# Varying a minibinder against a DUF2147 domain-containing protein

The target is a DUF2147 domain-containing protein from Alphaproteobacteria.

Target sequence: MKPCSLPIAAASLLALCWPAAASAEPYYGLWRNPKDSVRVRTHPCGARLCGTVEWANDKAKADAREGGTENLVGTELFRDFRPGKNDIWRGKVFVPDMNKTFSGTLTVTDGGGTLRARGCLFAGVGCKSQYWTRIDEAAPR

Starting binder sequence: NNNNSAEDGFMELFMFYALQVMRELEAAGMLDLEDEEVVRYIIMEAMRRVMEEFFRHWANLGGAGQDDQD

Predicted structure:
Amino acid sequence: MKPCSLPIAAASLLALCWPAAASAEPYYGLWRNPKDSVRVRTHPCGARLCGTVEWANDKAKADAREGGTENLVGTELFRDFRPGKNDIWRGKVFVPDMNKTFSGTLTVTDGGGTLRARGCLFAGVGCKSQYWTRIDEAAPR
Amino acid sequence: NNNNSAEDGFMELFMFYALQVMRELEAAGMLDLEDEEVVRYIIMEAMRRVMEEFFRHWANLGGAGQDDQD
Repeated sequence: MKPCSLPIAAASLLALCWPAAASAEPYYGLWRNPKDSVRVRTHPCGARLCGTVEWANDKAKADAREGGTENLVGTELFRDFRPGKNDIWRGKVFVPDMNKTFSGTLTVTDGGGTLRARGCLFAGVGCKSQYWTRIDEAAPR
Repeated sequence: NNNNSAEDGFMELFMFYALQVMRELEAAGMLDLEDEEVVRYIIMEAMRRVMEEFFRHWANLGGAGQDDQD
């Protein structure tokens, strides 16, 4: 009988009721850009959301090195995103072949299958969107 | 969390290109920071160069199929 160990359920409140982790759950995963030249894993980073390059093809790595990013794999592309209005997460995007960060937003759409990454020069000016596709991790590697 | 943001790409690029435009104007004998039209030109041309560089590299990160015609 599992429930009798902690009647106050303090451990279950601690583990199961943390709202920040639950509200960010649709944003976690592995995503590929449209060309499948870069794959990014989105994950918690403190109380924020980050995305780290898990894999990239040779061309993407070469372009990054030419722009000053020596090791593209392991680099955070999505930095310190926090929830905003209308389930839009705001933070910084790193552009490896410029070795610079810019403003950005992340939105999960299509029932969780698409990550819209919008990069902007600043504060909503000079924006373009990219549409990354979720990689299903239930399959064996 | 670093508000000073040495990584703030926009400010770094804008300053770089604004100085570049100013040097080009000086070499042409056309630099006059008291002239509002010259100052406007420096800002607008620097912004154009910043936008071109950012969109090219942002597109490269997203690949050919990204929504870059927006």

All structures and binding changes here are computed predictions, not lab measurements.

1. The first step is Asp8Gln, in the binder's first helix, where the aspartate only grazes target Thr101. With this mutation, the binder's predicted hold on the target is unchanged. The glutamine finds no lasting partner, so there seems little to gain or lose. The starting design remains the baseline, the best design so far and the one on which each step builds.

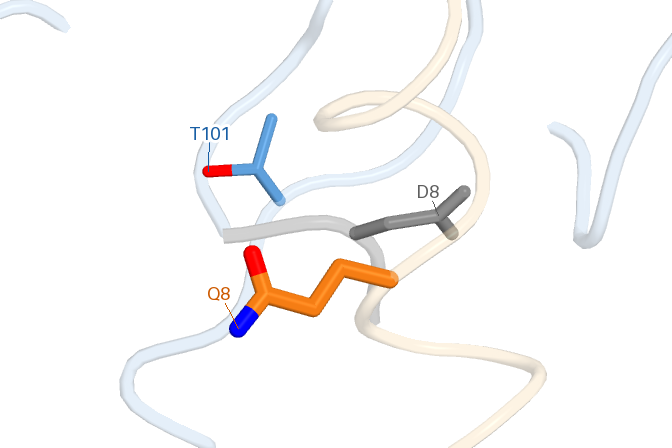
Asp8Gln near target Thr101, with the old side chain in gray, the new one in orange and the target in blue. The close-ups each come from a single predicted structure, whose polar contacts are dashed; only those that persist from model to model count as bonds in the text.

2. Next is Phe54Tyr, in the second helix, where the ring rests against target Phe102, Gly119, Cys120 and Leu121. Predicted affinity falls sharply, and the mutation is dropped. The variant cannot be placed reliably on the target, so its contacts are unknown. Tyrosine adds only a hydroxyl, which suggests that this largely nonpolar site lacks the room or a hydrogen-bonding partner for it.

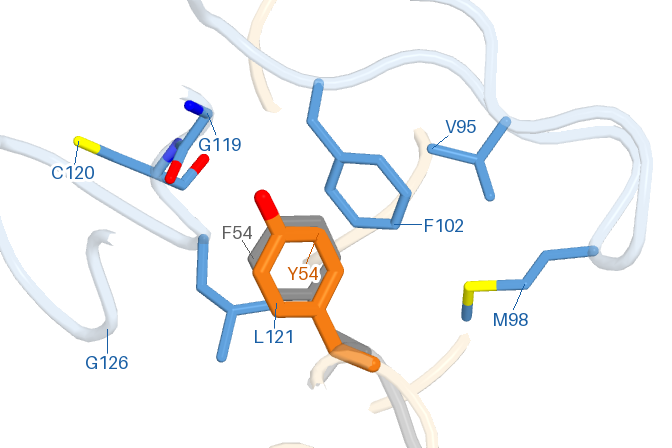
Phe54Tyr among target residues including Phe102, Gly119, Cys120 and Leu121.

3. Glu53Leu changes a second-helix residue lying against target Met98, while Asp67Ser changes a tail residue with no stable contact. This variant's modelled binding is on par with the baseline's, and neither mutation is kept. Leu53 still meets target Met98, though binder Leu13 no longer does, and Ser67 stays free. A greasier side chain at 53 appears to bring no net benefit.

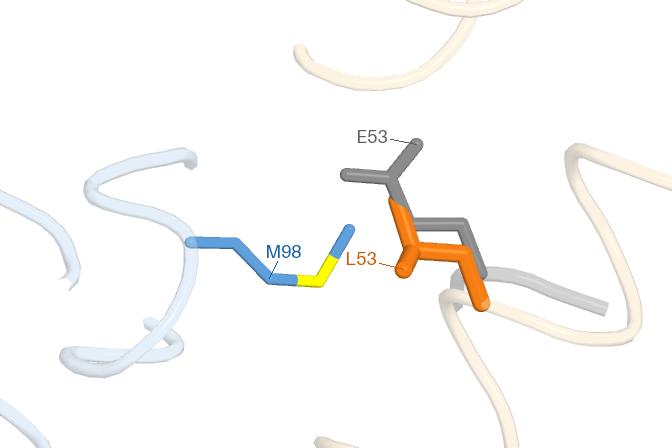
Glu53Leu beside target Met98.

4. Ala59Asp puts a negative charge on the second helix, where the alanine has no regular partner on the target. Computed binding comes out stronger than for the baseline. Asp59 lies against target Lys128 and forms a salt bridge with it, the likely source of the gain. The mutation joins the baseline.

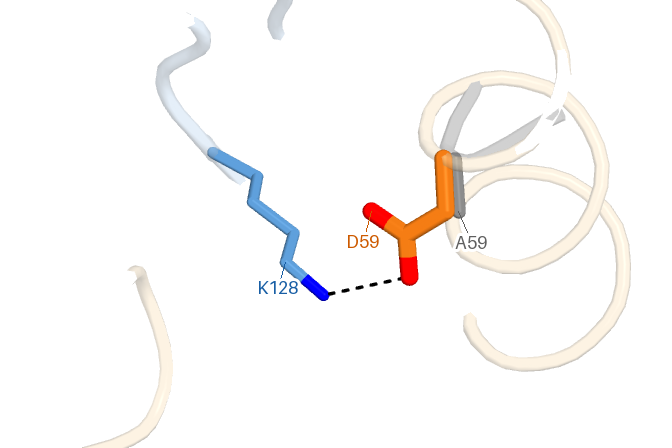
Ala59Asp beside target Lys128.

5. Val50Ala trims a second-helix side chain that touches target Leu121. With this mutation, the predicted hold tightens. Ala50 still reaches that leucine, while binder Glu12 now nestles against target Lys100 and binder Met51 against target Gly126. Alanine is smaller than valine and suits a helix better, so it may let the binder settle more snugly. It is carried forward alongside Asp59.

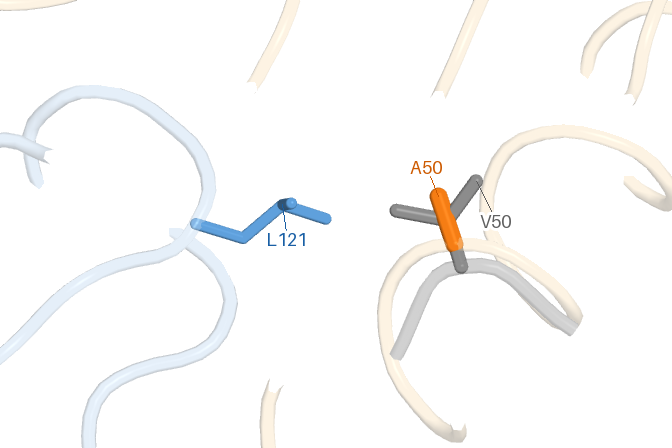
Val50Ala beside target Leu121.

6. This step pairs Phe10Ile with Leu61Ser. In the first helix, Phe10 leans on target Leu121 and Phe122. In the second, Leu61 touches target Leu77 and Pro96 and hydrogen-bonds through its backbone to target Asn33. Expected affinity drops steeply, and the pair is set aside. Ile10 keeps both partners. Ser61 keeps the backbone bond and adds a hydrogen bond to target Gln130, but gives up the nonpolar contacts. That trade may be costly, though either mutation could contribute.

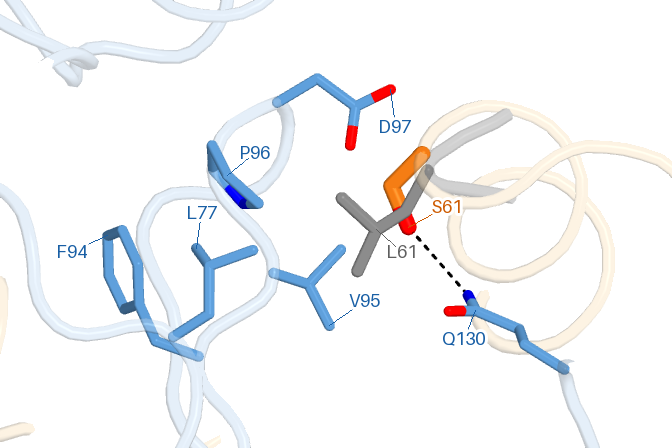
Leu61Ser among target residues including Leu77, Pro96 and Gln130.

7. Gln69Asp sits near the end of the binder's tail, where the glutamine has no settled contact. The variant's predicted binding matches that of the baseline, which stays as it is. Asp69 is just as unattached, probably explaining the tie. Elsewhere, binder Glu7 gains a backbone hydrogen bond with target Thr101 and binder Gln66 meets target Lys59, to no evident effect.

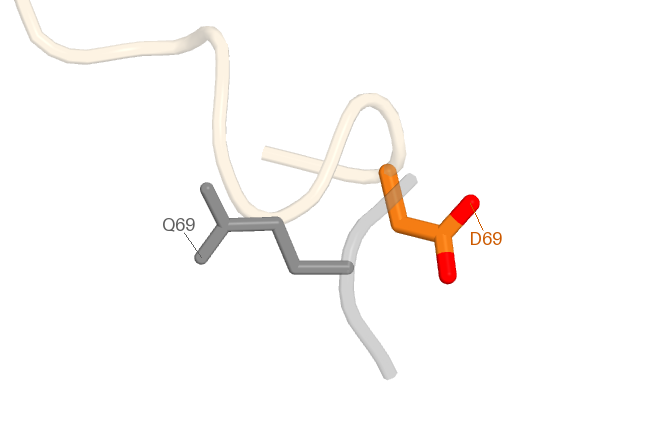
Gln69Asp, with the old binder overlaid on the new pose and no target residue near enough to draw.

8. Phe10Tyr and Leu13Phe enlarge two first-helix residues. Phe10 contacts target Leu121 and Phe122, and Leu13 contacts target Met98 and Phe102. Modelled binding comes out weaker than for the baseline, so both are dropped. Tyr10 retains its neighbors, but Phe13 loses target Phe102, and binder Glu12 and Glu53 stop packing against target Lys100 and Met98, respectively. Extra bulk may disturb the fit, though neither mutation can be singled out.

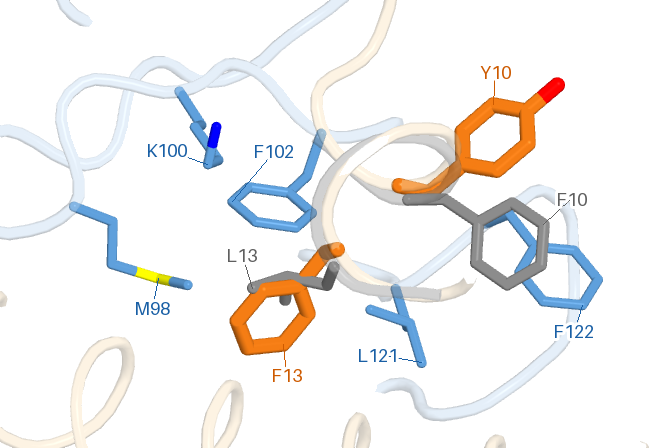
Phe10Tyr and Leu13Phe with target Met98, Lys100, Phe102, Leu121 and Phe122.

9. Glu53Val places a branched, nonpolar residue where the glutamate meets target Met98. The computed hold is unchanged, and the baseline keeps Glu53. Valine only brushes the methionine, while binder Glu7 picks up a backbone hydrogen bond with target Thr101. Neither charge nor close packing seems essential at position 53.

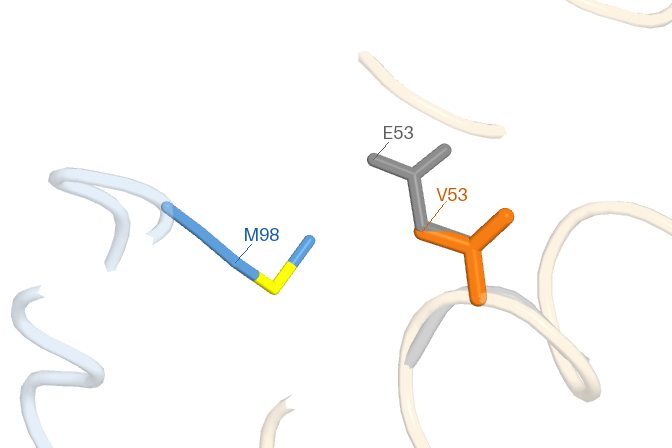
Glu53Val beside target Met98.

10. Next comes Ala50Pro, at the second-helix position facing target Leu121. Predicted affinity worsens, so alanine stays. Proline still touches the leucine, but binder Glu12 loses its packing with target Lys100, as does binder Leu13 with target Met98. Proline cannot donate a helical backbone hydrogen bond, and the resulting distortion may carry across to the first helix.

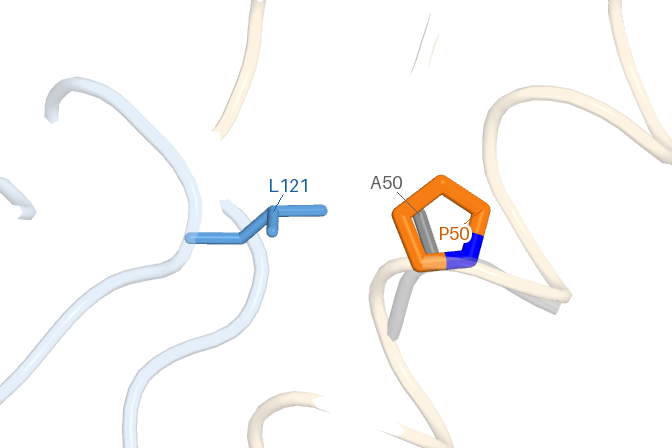
Ala50Pro beside target Leu121.

11. Phe55His and Leu61Pro both alter the second helix. Phe55 lies along target Gly126, Cys127 and Lys128, and Leu61 engages target Asn33, Leu77 and Pro96. This variant is expected to bind more weakly than the baseline and is not kept. His55 hydrogen-bonds to the target's Gly126 backbone but loses Cys127, while Pro61 merely skims target Asn33 and Asp97. The binder shifts: its Gly62 gains a hydrogen bond to target Asp97, but its His57 and Asn60 lose theirs, and Asn60 also releases target Asp63. Proline may deform the helix end, though histidine could share the blame.

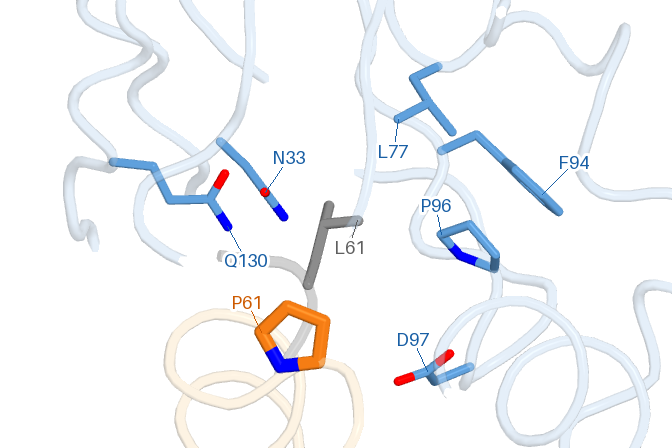
Leu61Pro among target residues including Asn33, Leu77, Pro96 and Asp97.

12. Asn4Asp adds a charge to the binder's opening loop, where the asparagine has no persistent contact. Predicted binding comes out about equal to that of the baseline, which stands. Asp4 finds no stable partner either, which probably accounts for the result. Binder Glu12 stops packing against target Lys100 at no apparent cost.

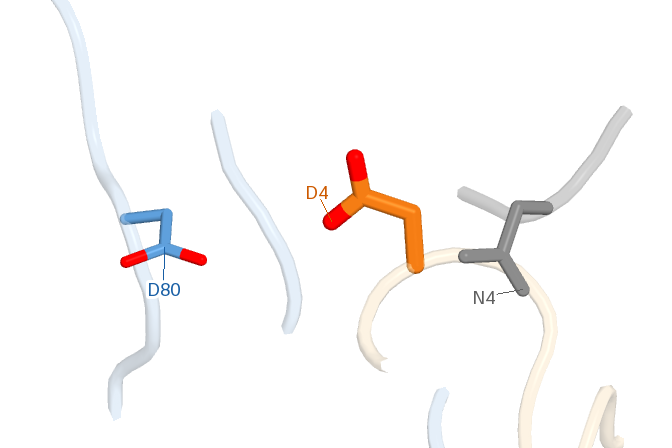
Asn4Asp near target Asp80, with the old binder overlaid on the new pose.

13. Glu53His and Phe54Met change neighbors in the second helix. Glu53 touches target Met98, and Phe54 sits against target Phe102, Gly119, Cys120 and Leu121. With both mutations, the modelled hold stays about the same, and neither is adopted. His53 hardly reaches the methionine, Met54 keeps all the ring's partners except Leu121, and binder Glu7 gains a backbone bond with target Thr101. Flexible, nonpolar methionine seems able to fit where tyrosine does not, at least in this pairing.

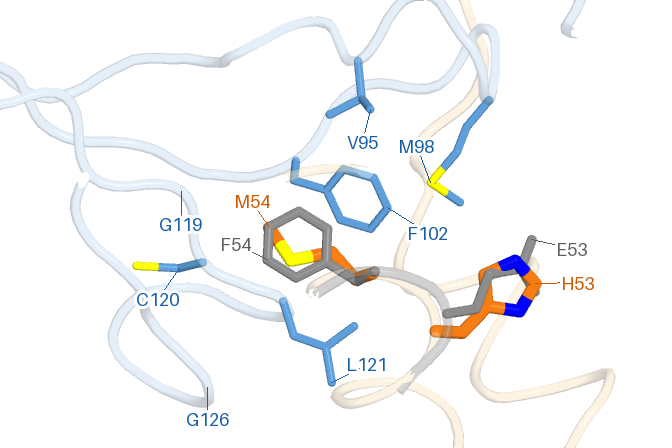
Phe54Met and Glu53His among target residues including Met98, Phe102, Gly119 and Cys120.

14. This step is Ala6Val, at an opening-loop position with no consistent target contact. Computed affinity is maintained, and the baseline keeps alanine. Valine also stays unengaged, so its added nonpolar surface presumably goes unused.

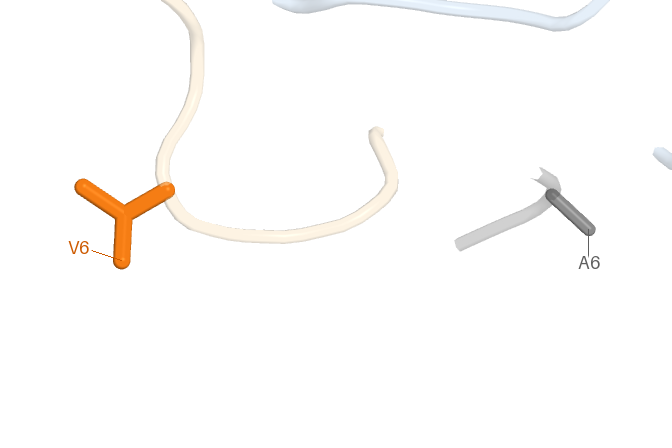
Ala6Val, with the old binder overlaid on the new pose and no target residue within drawing range.

15. Gly62Ile adds a side chain at the end of the second helix, where glycine lightly touches target Asn33, Pro34, Lys35 and Gln130. The variant's predicted binding is weaker than the baseline's, so glycine stays. Ile62 presses against target Leu77, Gln130 and Trp132. Binder Leu61 exchanges target Leu77 for Ala60 and Asp97, and binder Glu12 loses its packing with target Lys100. The isoleucine may win its contacts by crowding Leu61 out of a better position.

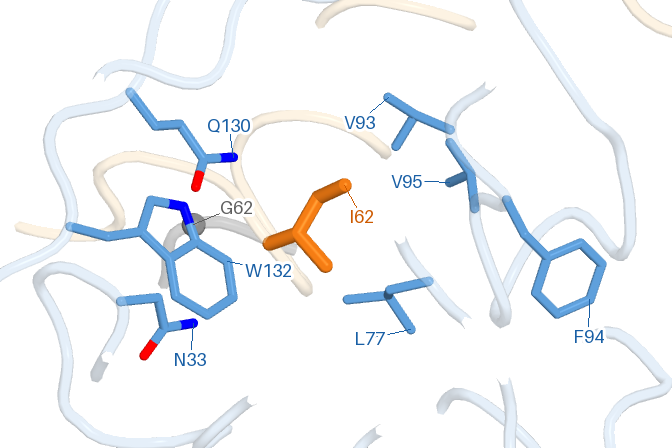
Gly62Ile among target residues including Asn33, Leu77, Gln130 and Trp132.

16. Gly9Ile replaces a first-helix glycine whose backbone hydrogen-bonds to that of target Thr101. Modelled binding comes out far weaker than for the baseline, and the mutation is dropped. Ile9 touches target Lys100, but the backbone bond is gone. Binder Glu12, Ala50 and Leu61 also lose their packing with target Lys100, Leu121 and Pro96, respectively. Glycine probably allows a close approach that a bulky side chain blocks, with effects across the interface.

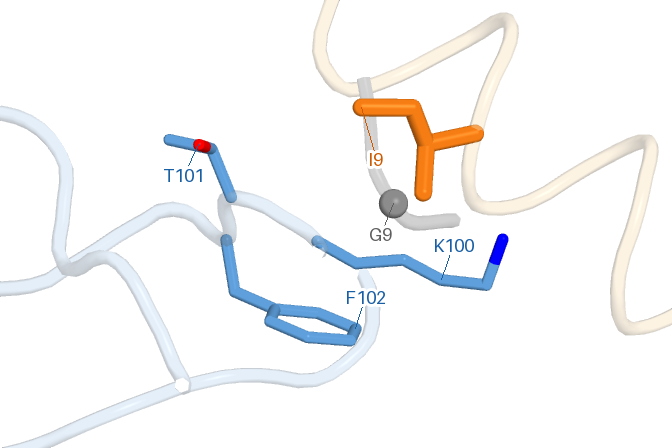
Gly9Ile with target Lys100, Thr101 and Phe102.

17. Asp8Gln returns, now with Met51Lys. In the first helix Asp8 grazes target Thr101, and in the second Met51 rests on target Gly126. With this pair, the predicted hold tightens, and both enter the baseline. Gln8 hydrogen-bonds to the target's Thr101 backbone, and Lys51 keeps the Gly126 contact. Binder Ala6 settles against target Lys92 and Ser103, forming a backbone bond with the serine, although binder Glu12 and Leu61 lose packing with target Lys100 and Leu77, respectively. Better anchoring of the opening segment may explain the gain. Asp8Gln alone is neutral in step 1, but that baseline differs, so the credit cannot be divided.

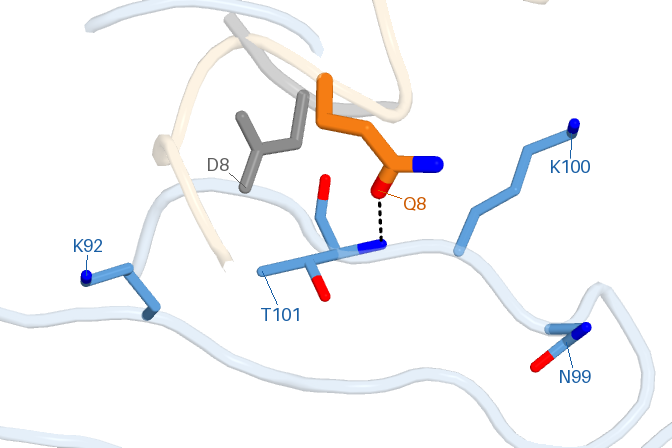
Asp8Gln with target Lys92, Asn99, Lys100 and Thr101.

18. This step combines Leu61Val and Gly63Tyr. Near the end of the second helix, Leu61 touches target Pro96 and bonds through its backbone to target Asn33, while Gly63 in the following loop brushes target Lys35. Expected affinity worsens, and neither is kept. Val61 has no lasting contact, and Tyr63 only skims target Asn33 and Gln130. The binder moves, and its Asn60 loses hydrogen bonds to target Asp63 and Asp97. The shorter valine, the bulkier tyrosine or both may unseat this end of the helix.

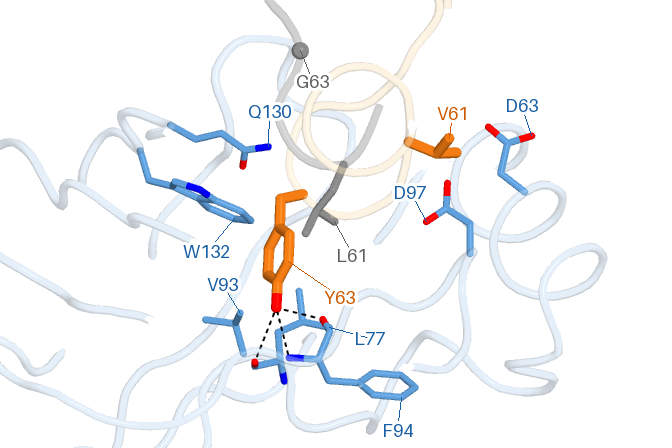
Leu61Val and Gly63Tyr among target residues including Asp63, Leu77, Asp97 and Gln130.

The best design in the series comes from step 17 and carries Asp8Gln, Val50Ala, Met51Lys and Ala59Asp. It is predicted to bind far better than the start, and its interface is modelled with confidence.

Final binder sequence: NNNNSAEQGFMELFMFYALQVMRELEAAGMLDLEDEEVVRYIIMEAMRRAKEEFFRHWDNLGGAGQDDQD

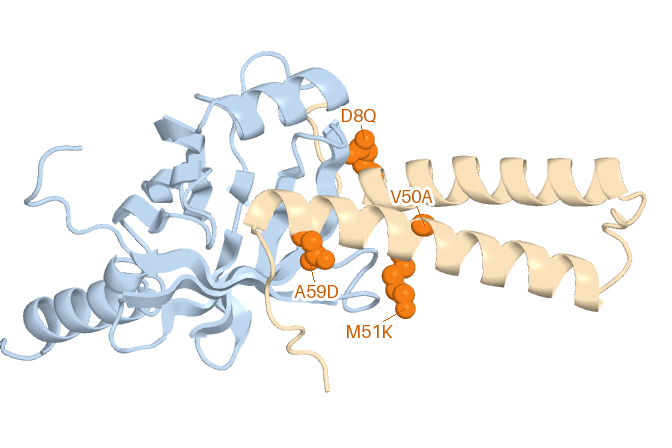
The whole final complex, with the target in pale blue, the binder in pale orange and the side chains that differ from the start as orange spheres.

For this target, the predictions favor a close-fitting, largely nonpolar center. Binder Phe10, Leu13 and Phe54 cover the target surface formed by Met98, Phe102, Leu121 and Phe122. Position 54 suits phenylalanine and appears to tolerate methionine. Binder Phe55 lies along target Gly126 to Lys128, and binder Trp58 reaches target residues including Val93, Val95, Arg118 and Gln130, though no step tests its importance. Small residues are favored at binder Gly9, Ala50 and Gly62. Leucine is the safest choice at 61, although its replacements all come paired with another mutation.

Around that center, the predictions favor polar groups with a definite partner, most clearly binder Asp59 opposite target Lys128. Gln8, bonded to target Thr101, is favored together with Lys51. The final model also pairs binder Glu12 with target Lys100, and binder His57 and Asn60 with target Asp97. Binder position 53 accepts varied side chains, and the loop mutations at 4, 6, 67 and 69 make little difference. The predictions argue against tyrosine at 54, bulk at 9 or 62 and proline at 50, and against enlarging 10 and 13 together.